# Mutating a minibinder against ATP synthase subunit delta

The target is ATP synthase subunit delta from Pseudomonadota.

Target sequence: MAELASIARPYAQAVFELAKDSGHYGPWSEALEFLATVAADKDMAALFSNPRVSRQQAADIVIELLGEGVGDEPKNLVRLLAQNRRLQALSAILKQYELLRAEAERTIRAELESALPISDEEQRRIAGALKTRLGREVELVVTTNRELVGGAVIRAGDLVIDGSIRARLERLAAAVSA

Starting binder: QSIEVLLYDLLGPERMERFERKLERKFPRPGRRFEAMFEFARAVRETDEDPEELRERFMDAVDAEDR

Modelled complex:
Amino acid sequence: MAELASIARPYAQAVFELAKDSGHYGPWSEALEFLATVAADKDMAALFSNPRVSRQQAADIVIELLGEGVGDEPKNLVRLLAQNRRLQALSAILKQYELLRAEAERTIRAELESALPISDEEQRRIAGALKTRLGREVELVVTTNRELVGGAVIRAGDLVIDGSIRARLERLAAAVSA
Amino acid sequence: QSIEVLLYDLLGPERMERFERKLERKFPRPGRRFEAMFEFARAVRETDEDPEELRERFMDAVDAEDR
């Protein structure tokens, strides 16, 4: 119900950040799909709620089922959920993770380096222009780089828009020689 | 008590078999320890041997191969 969704949200967000940082969403989807299937099985759910089954035993059972080919991070998630008696949240965690993954995969990360701070309004305008140009949702990450004499540099995938003063001088030099 | 014996004690062989089939149908290529756990459950069903001693034979063989 809504309570499981609220419990699941911080876990789903944490898993999403791990997947985003590694750049590997797929392996996490596979692990979570397996875990959610185990936790949703009625016999396993009853077992995990059984007072004779300790939190450690519940974790160990699920980790054994995951097997040797699964890395430490999904196993650590299982240990954390079992310790908090939240294995039943795995289905909601999967659902929320897949929503975050789908949005991220429709989204391109654009890095903006600027000599001067960029206001929120300017950031929204730049992100909108990039969205139009790239045809994808844009997550704009802004840093101030005082080594830029002036202007800004945008990097998004293979796209580089270099509006720095160094780049402007280079384009001017090329235009004179052409 | 090992988790394999605990699982068998609480579910029994029929529920373990149904659970195994559910997972195998949905997830190909289960690991060696996964397979050994359910082979152990089938063997316990067919013998009067002490379940922990039987479990050790199935799981120790897998652990030795993984080393």
């Amino acid at each position: 119900m809504a309570e499981l969704a609220s419990i699941a949200r911080p876990y789903a967000q944490a898993v999403f950040e791990l997947a985003k940082d590694s750049g590997h969403y797929g392996p996490w989807s596979e692990a979570l799909e397996f875990l959610a299937t185990v936790a949703a099985d009625k016999d396993m759910a009853a077992l995990f709620s059984n007072p004779r089954v300790s939190r450690q035993q519940a974790a160990d059972i699920v980790i054994e089922l995951l097997g040797e080919g699964v890395g430490d991070e999904p196993k650590n998630l299982v240990r954390l959920l079992a310790q908090n008696r939240r294995l039943q949240a795995l289905s909601a965690i999967l659902k929320q993770y897949e929503l975050l993954r789908a949005e991220a995969e429709r989204t391109i990360r654009a890095e903006l380096e600027s000599a001067l701070p960029i206001s929120d309004e300017e950031q929204r305008r730049i992100a909108g222009a990039l969205k139009t140009r790239l045809g994808r949702e844009v997550e704009l990450v802004v840093t101030t780089n005082r080594e830029l004499v002036g202007g800004a540099v945008i990097r998004a995938g293979d796209l580089v828009i270099d509006g720095s003063i160094r780049a402007r001088l280079e384009r001017l030099a090329a235009a004179v020689s052409a | 008590q090992s988790i394999e014996v605990l699982l068998y004690d609480l579910l029994g062989p029929e529920r373990m078999e149904r659970f195994e089939r559910k997972l195998e149908r949905k997830f190909p290529r289960p690991g060696r320890r996964f397979e050994a756990m359910f082979e152990f459950a089938r063997a316990v069903r067919e013998t009067d041997e002490d379940p922990e001693e039987l479990r050790e034979r199935f799981m120790d063989a897998v652990d030795a191969e993984d080393r």

Every structure and every effect on binding described here is computed rather than measured.

## Variant 1: R15G

R15, in the binder's second helix, forms a salt bridge with target D43. What happens when glycine replaces it?

Prediction: The variant is expected to be a far weaker binder, and it has no reliable placement on the target. Glycine removes the charge pair and may also loosen the helix. The starting design remains the incumbent.

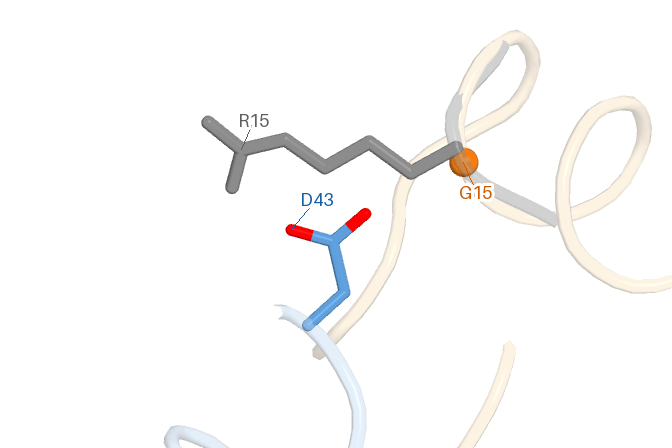
R15G laid onto the earlier design's pose, with the old side chain in gray, the new residue in orange and target D43 in blue. These views use one predicted model apiece and draw its polar contacts as dashes; the text follows the consensus of the predictions, so the two can differ.

## Variant 2: M37K

Binder M37, in helix 3, rests against target E64 and L65. How does lysine fare here?

Prediction: M37K is predicted to destabilize the complex severely and is dropped. No clear binding mode emerges. Although lysine could pair with E64, its charge probably sits poorly against nonpolar L65.

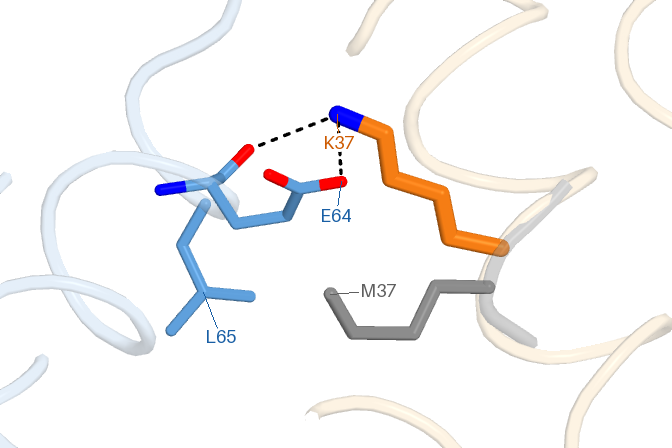
M37K beside target E64 and L65.

## Variant 3: L23F

In helix 2, binder L23 meets the hydrophobic target residues F34 and V38. What does phenylalanine do in its place?

Prediction: Affinity is expected to fall sharply, so leucine stays. The variant's position on the target is uncertain, but the rigid ring may be too bulky for this spot.

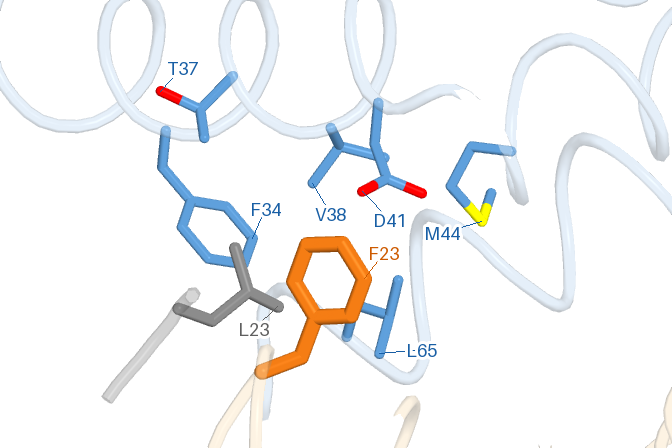
L23F with target F34, T37, V38, D41, M44 and L65.

## Variant 4: F27H

Binder F27 lies in the loop after helix 2, touching target E33, F34 and T37. What follows from a switch to histidine?

Prediction: This variant is predicted to bind more tightly and becomes the incumbent. H27 keeps those neighbors and adds a hydrogen bond to T37, suggesting that a polar ring suits this partly polar patch. Elsewhere, binder D66 gains a hydrogen bond to the backbone of target E68, while binder K26 loses its salt bridge to target E33.

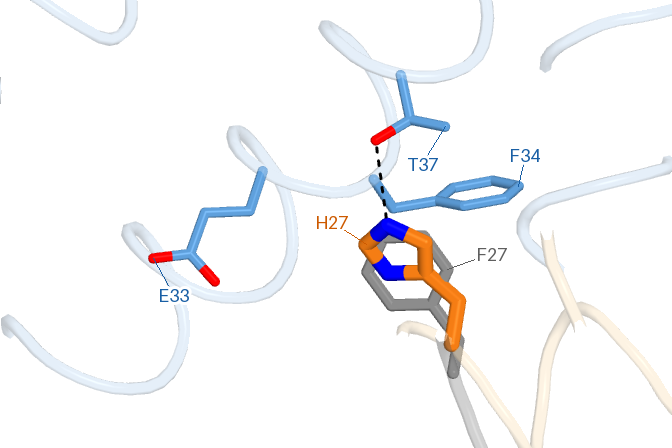
F27H beside target E33, F34 and T37.

## Variant 5: I3S

Binder I3, in helix 1, lies against target D60, I61 and E64. What is the effect of serine?

Prediction: I3S is predicted to diminish binding greatly and is not kept. The model finds no dependable arrangement for the pair. Serine is probably too small and polar to cover I61 and the carbon portions of the nearby acidic side chains.

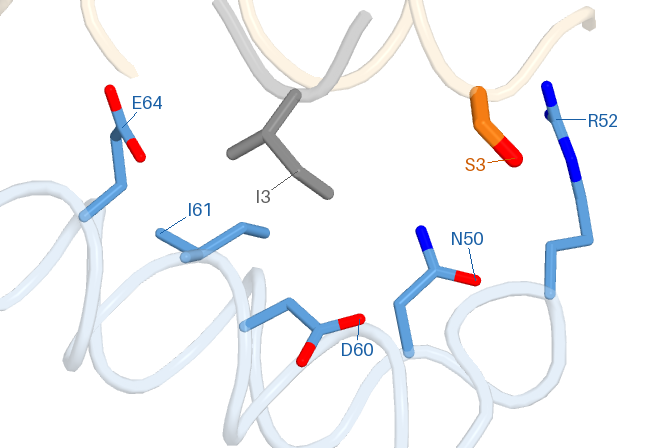
I3S overlaid on the earlier design's pose, with target N50, R52, D60, I61 and E64.

## Variant 6: F19L

In the incumbent, F19 of helix 2 contacts target V38, D41 and M44. How does leucine compare?

Prediction: F19L is expected to enhance affinity and is carried forward with F27H. L19 still touches D41 and M44, while binder L23 now reaches target V38 and L65. The smaller hydrophobic side chain may let the helix settle more comfortably, even though some contacts disappear, including the hydrogen bond from binder H27 to target T37.

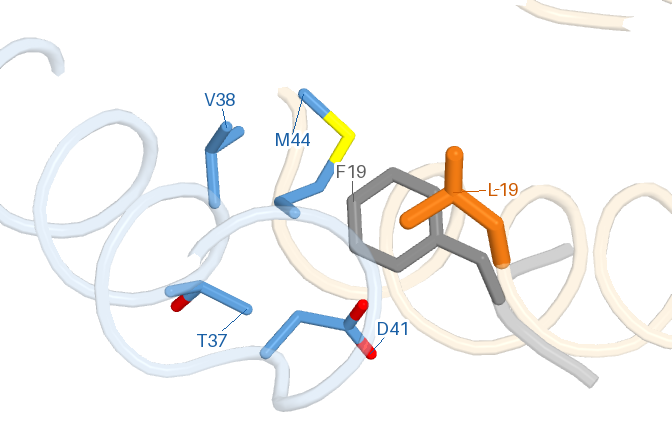
F19L with target T37, V38, D41 and M44.

## Variant 7: R15K

Binder R15 still pairs with target D43. What changes if lysine supplies the positive charge?

Prediction: The variant is predicted to bind more weakly, and arginine is retained. K15 preserves the salt bridge, but contacts shift elsewhere: the binder's first helix gains some, while its L23 and K26 lose others. Charge alone seems insufficient, and arginine's reach or shape may help position helix 2.

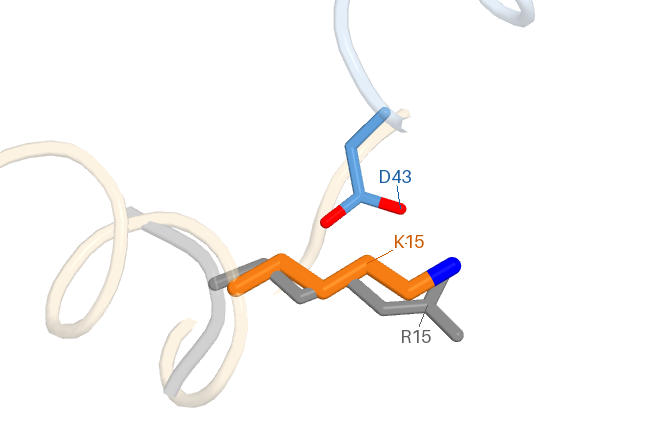
R15K beside target D43.

## Variant 8: P30W

Binder P30, near the start of helix 3, makes no consistent contact with the target. What happens with tryptophan there?

Prediction: P30W is predicted to stabilize the complex, making F19L/F27H/P30W the incumbent. W30 lies against target E30, F34, L66 and V70 and forms a hydrogen bond to the L66 backbone. The binder shifts, bringing its L7 to target M44 and its L10 to target V53, while its L23 leaves target V38 and L65. The benefit plausibly comes from the large ring covering a mostly hydrophobic patch.

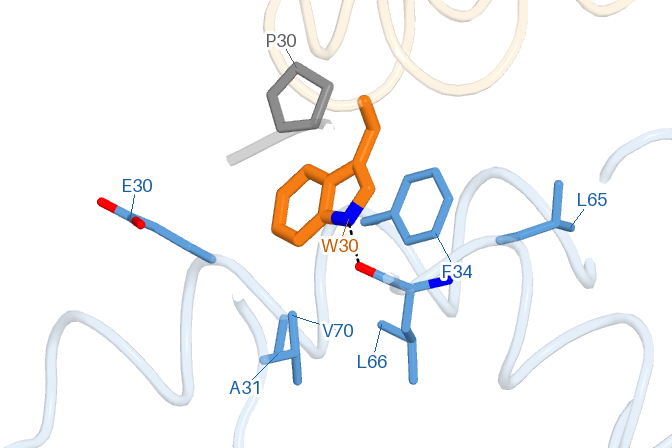
P30W among target E30, A31, F34, L65, L66 and V70.

## Variant 9: L19E

Binder L19 touches target D41 and M44. How does the complex respond to glutamate?

Prediction: L19E is expected to reduce affinity drastically and is discarded. No trustworthy model of the complex results. A negative charge would likely repel D41 and make a poor partner for nonpolar M44.

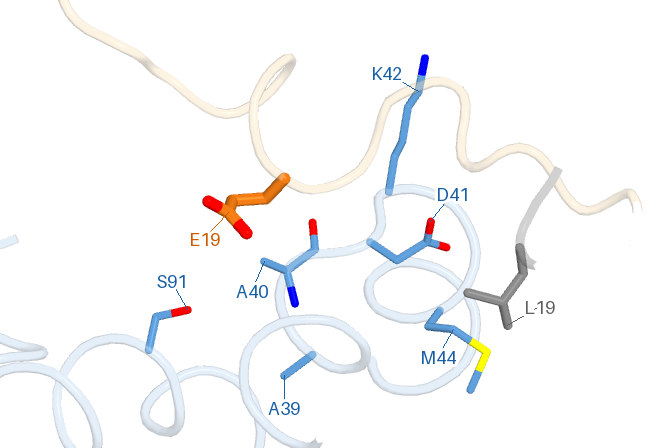
L19E superimposed on the earlier design's pose, with target A39, A40, D41, K42, M44 and S91.

## Variant 10: K22N

Binder K22, in helix 2, leans on target T37 and forms a salt bridge with target D41. What does asparagine change?

Prediction: K22N is predicted to diminish binding substantially, so lysine stays. N22 makes a hydrogen bond to D41 but loses the salt bridge and the T37 contact, and binder L7 parts from target M44. A short, neutral amide apparently cannot stand in for the long, charged side chain.

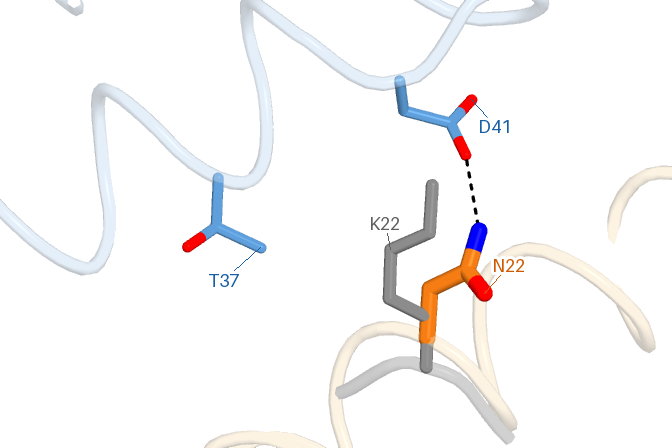
K22N beside target T37 and D41.

## Variant 11: L19S

What if binder L19, next to target D41 and M44, becomes serine?

Prediction: The variant is predicted to bind much more weakly, and the incumbent stands. Its binding orientation is unresolved. Serine carries no charge to repel D41, which points to lost hydrophobic bulk as a likely cost in itself.

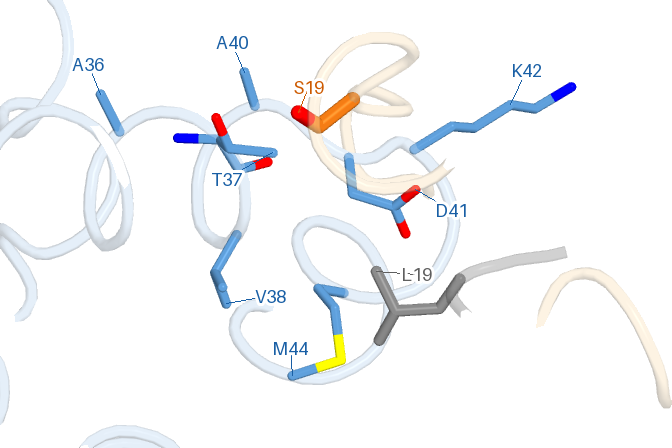
L19S laid onto the earlier design's pose, with target A36, T37, V38, A40, D41, K42 and M44.

## Variant 12: R67K

R67, at the binder's C terminus, forms a salt bridge with target E68. How does lysine perform?

Prediction: Binding is predicted to stay about the same, and the mutation is not adopted. K67 touches E68 without the salt bridge, suggesting that this pairing at a probably mobile chain end contributes little.

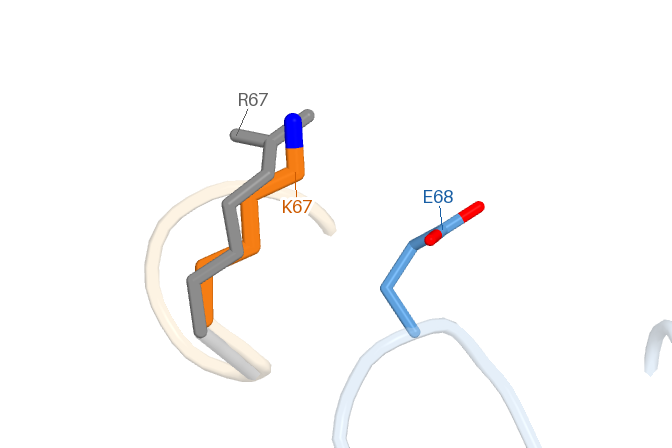
R67K beside target E68.

## Variant 13: R29S

Binder R29, early in helix 3, has no persistent partner on the target. What comes of changing it to serine?

Prediction: R29S is predicted to destabilize the complex markedly and is set aside. S29 also lacks a regular partner. Binder W30 gains contact with target E33, but binder H27 loses its contacts with target E33 and F34 and the hydrogen bond to T37 that it has regained in the incumbent. R29 may therefore help shape the neighboring loop.

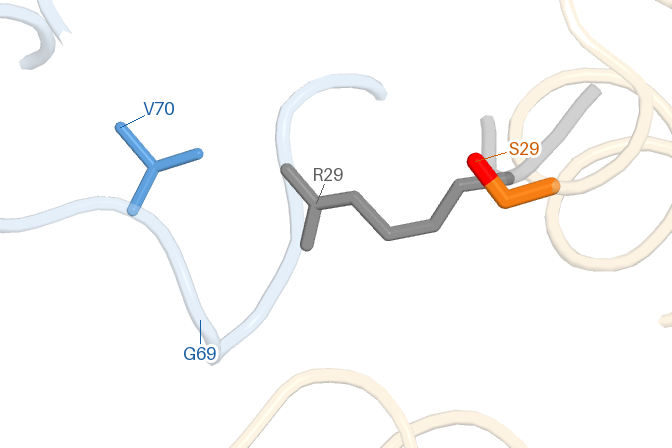
R29S with target G69 and V70.

## Variant 14: L19T

How does threonine fare in place of binder L19, against target D41 and M44?

Prediction: This variant is expected to be a weaker binder, so leucine remains. T19 keeps the M44 contact and forms a hydrogen bond to D41, while binder D66 loses contact with target E68. Threonine's methyl group may preserve some nonpolar contact, which would explain a milder penalty than with serine or glutamate.

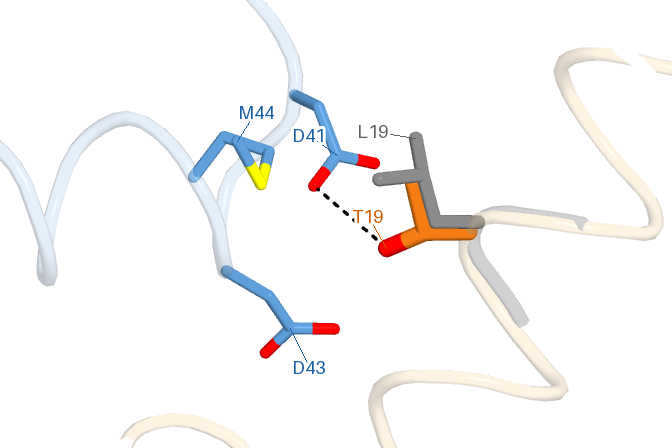
L19T with target D41, D43 and M44.

## Variant 15: R29L

Binder R29 makes no lasting contact with the target. What happens with leucine, a hydrophobic residue that favors helices?

Prediction: R29L is expected to reduce affinity greatly and is not kept. L29 finds no stable partner either. Binder W30 again gains target E33 as binder H27 loses target E33 and F34, and binder L10 leaves target V53. The resemblance to R29S suggests an indirect role for arginine, perhaps in loop shape or attraction to this acidic surface, but the contacts do not establish the cause.

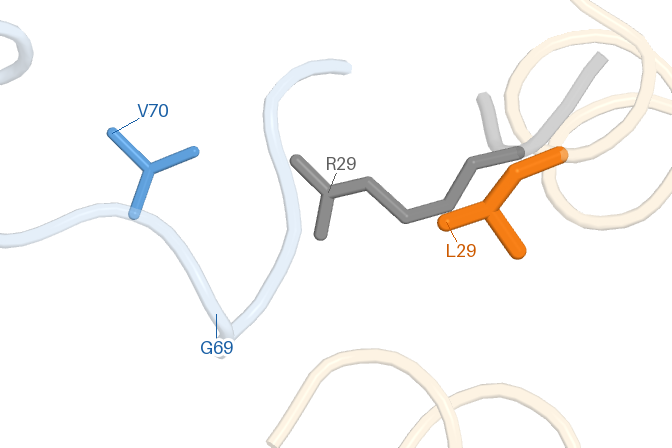
R29L with target G69 and V70.

## The final design: F19L/F27H/P30W

The best design carries F19L/F27H/P30W and is predicted to bind far more tightly than the starting binder, with a confidently modelled interface.

Final binder: QSIEVLLYDLLGPERMERLERKLERKHPRWGRRFEAMFEFARAVRETDEDPEELRERFMDAVDAEDR

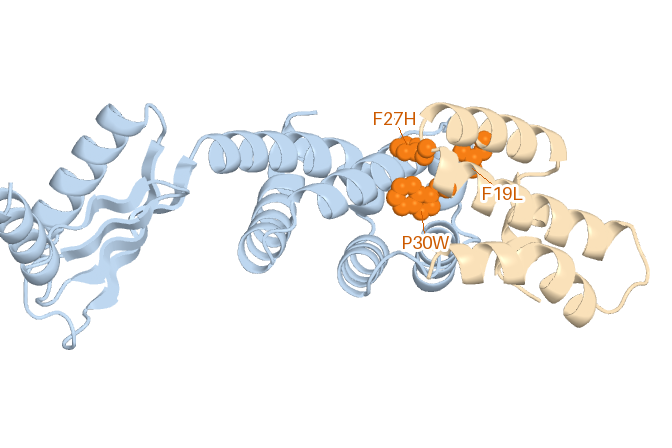
The whole final complex, with the target in pale blue, the binder in pale orange and the side chains changed by F19L/F27H/P30W as orange spheres.

## What this target wants from a binder

The predictions favor hydrophobic side chains sized to their sites. Binder I3 covers target I61, binder M37 meets target L65, and binder W30 spans target F34, L66 and V70. Leucine is preferred to phenylalanine at binder positions 19 and 23, which face target M44 and F34, respectively.

Around this core, the models favor long, positive side chains opposite the target's acidic residues: binder R15 at target D43 and binder K22 at target D41. A polar ring, histidine, suits binder position 27 beside target T37. Binder R29 is worth keeping despite its lack of a regular partner, whereas position 67 tolerates arginine or lysine.

The predictions argue against putting small polar or charged residues into the hydrophobic contacts, enlarging binder L23 to phenylalanine, or removing the positive side chains at binder positions 15, 22 and 29.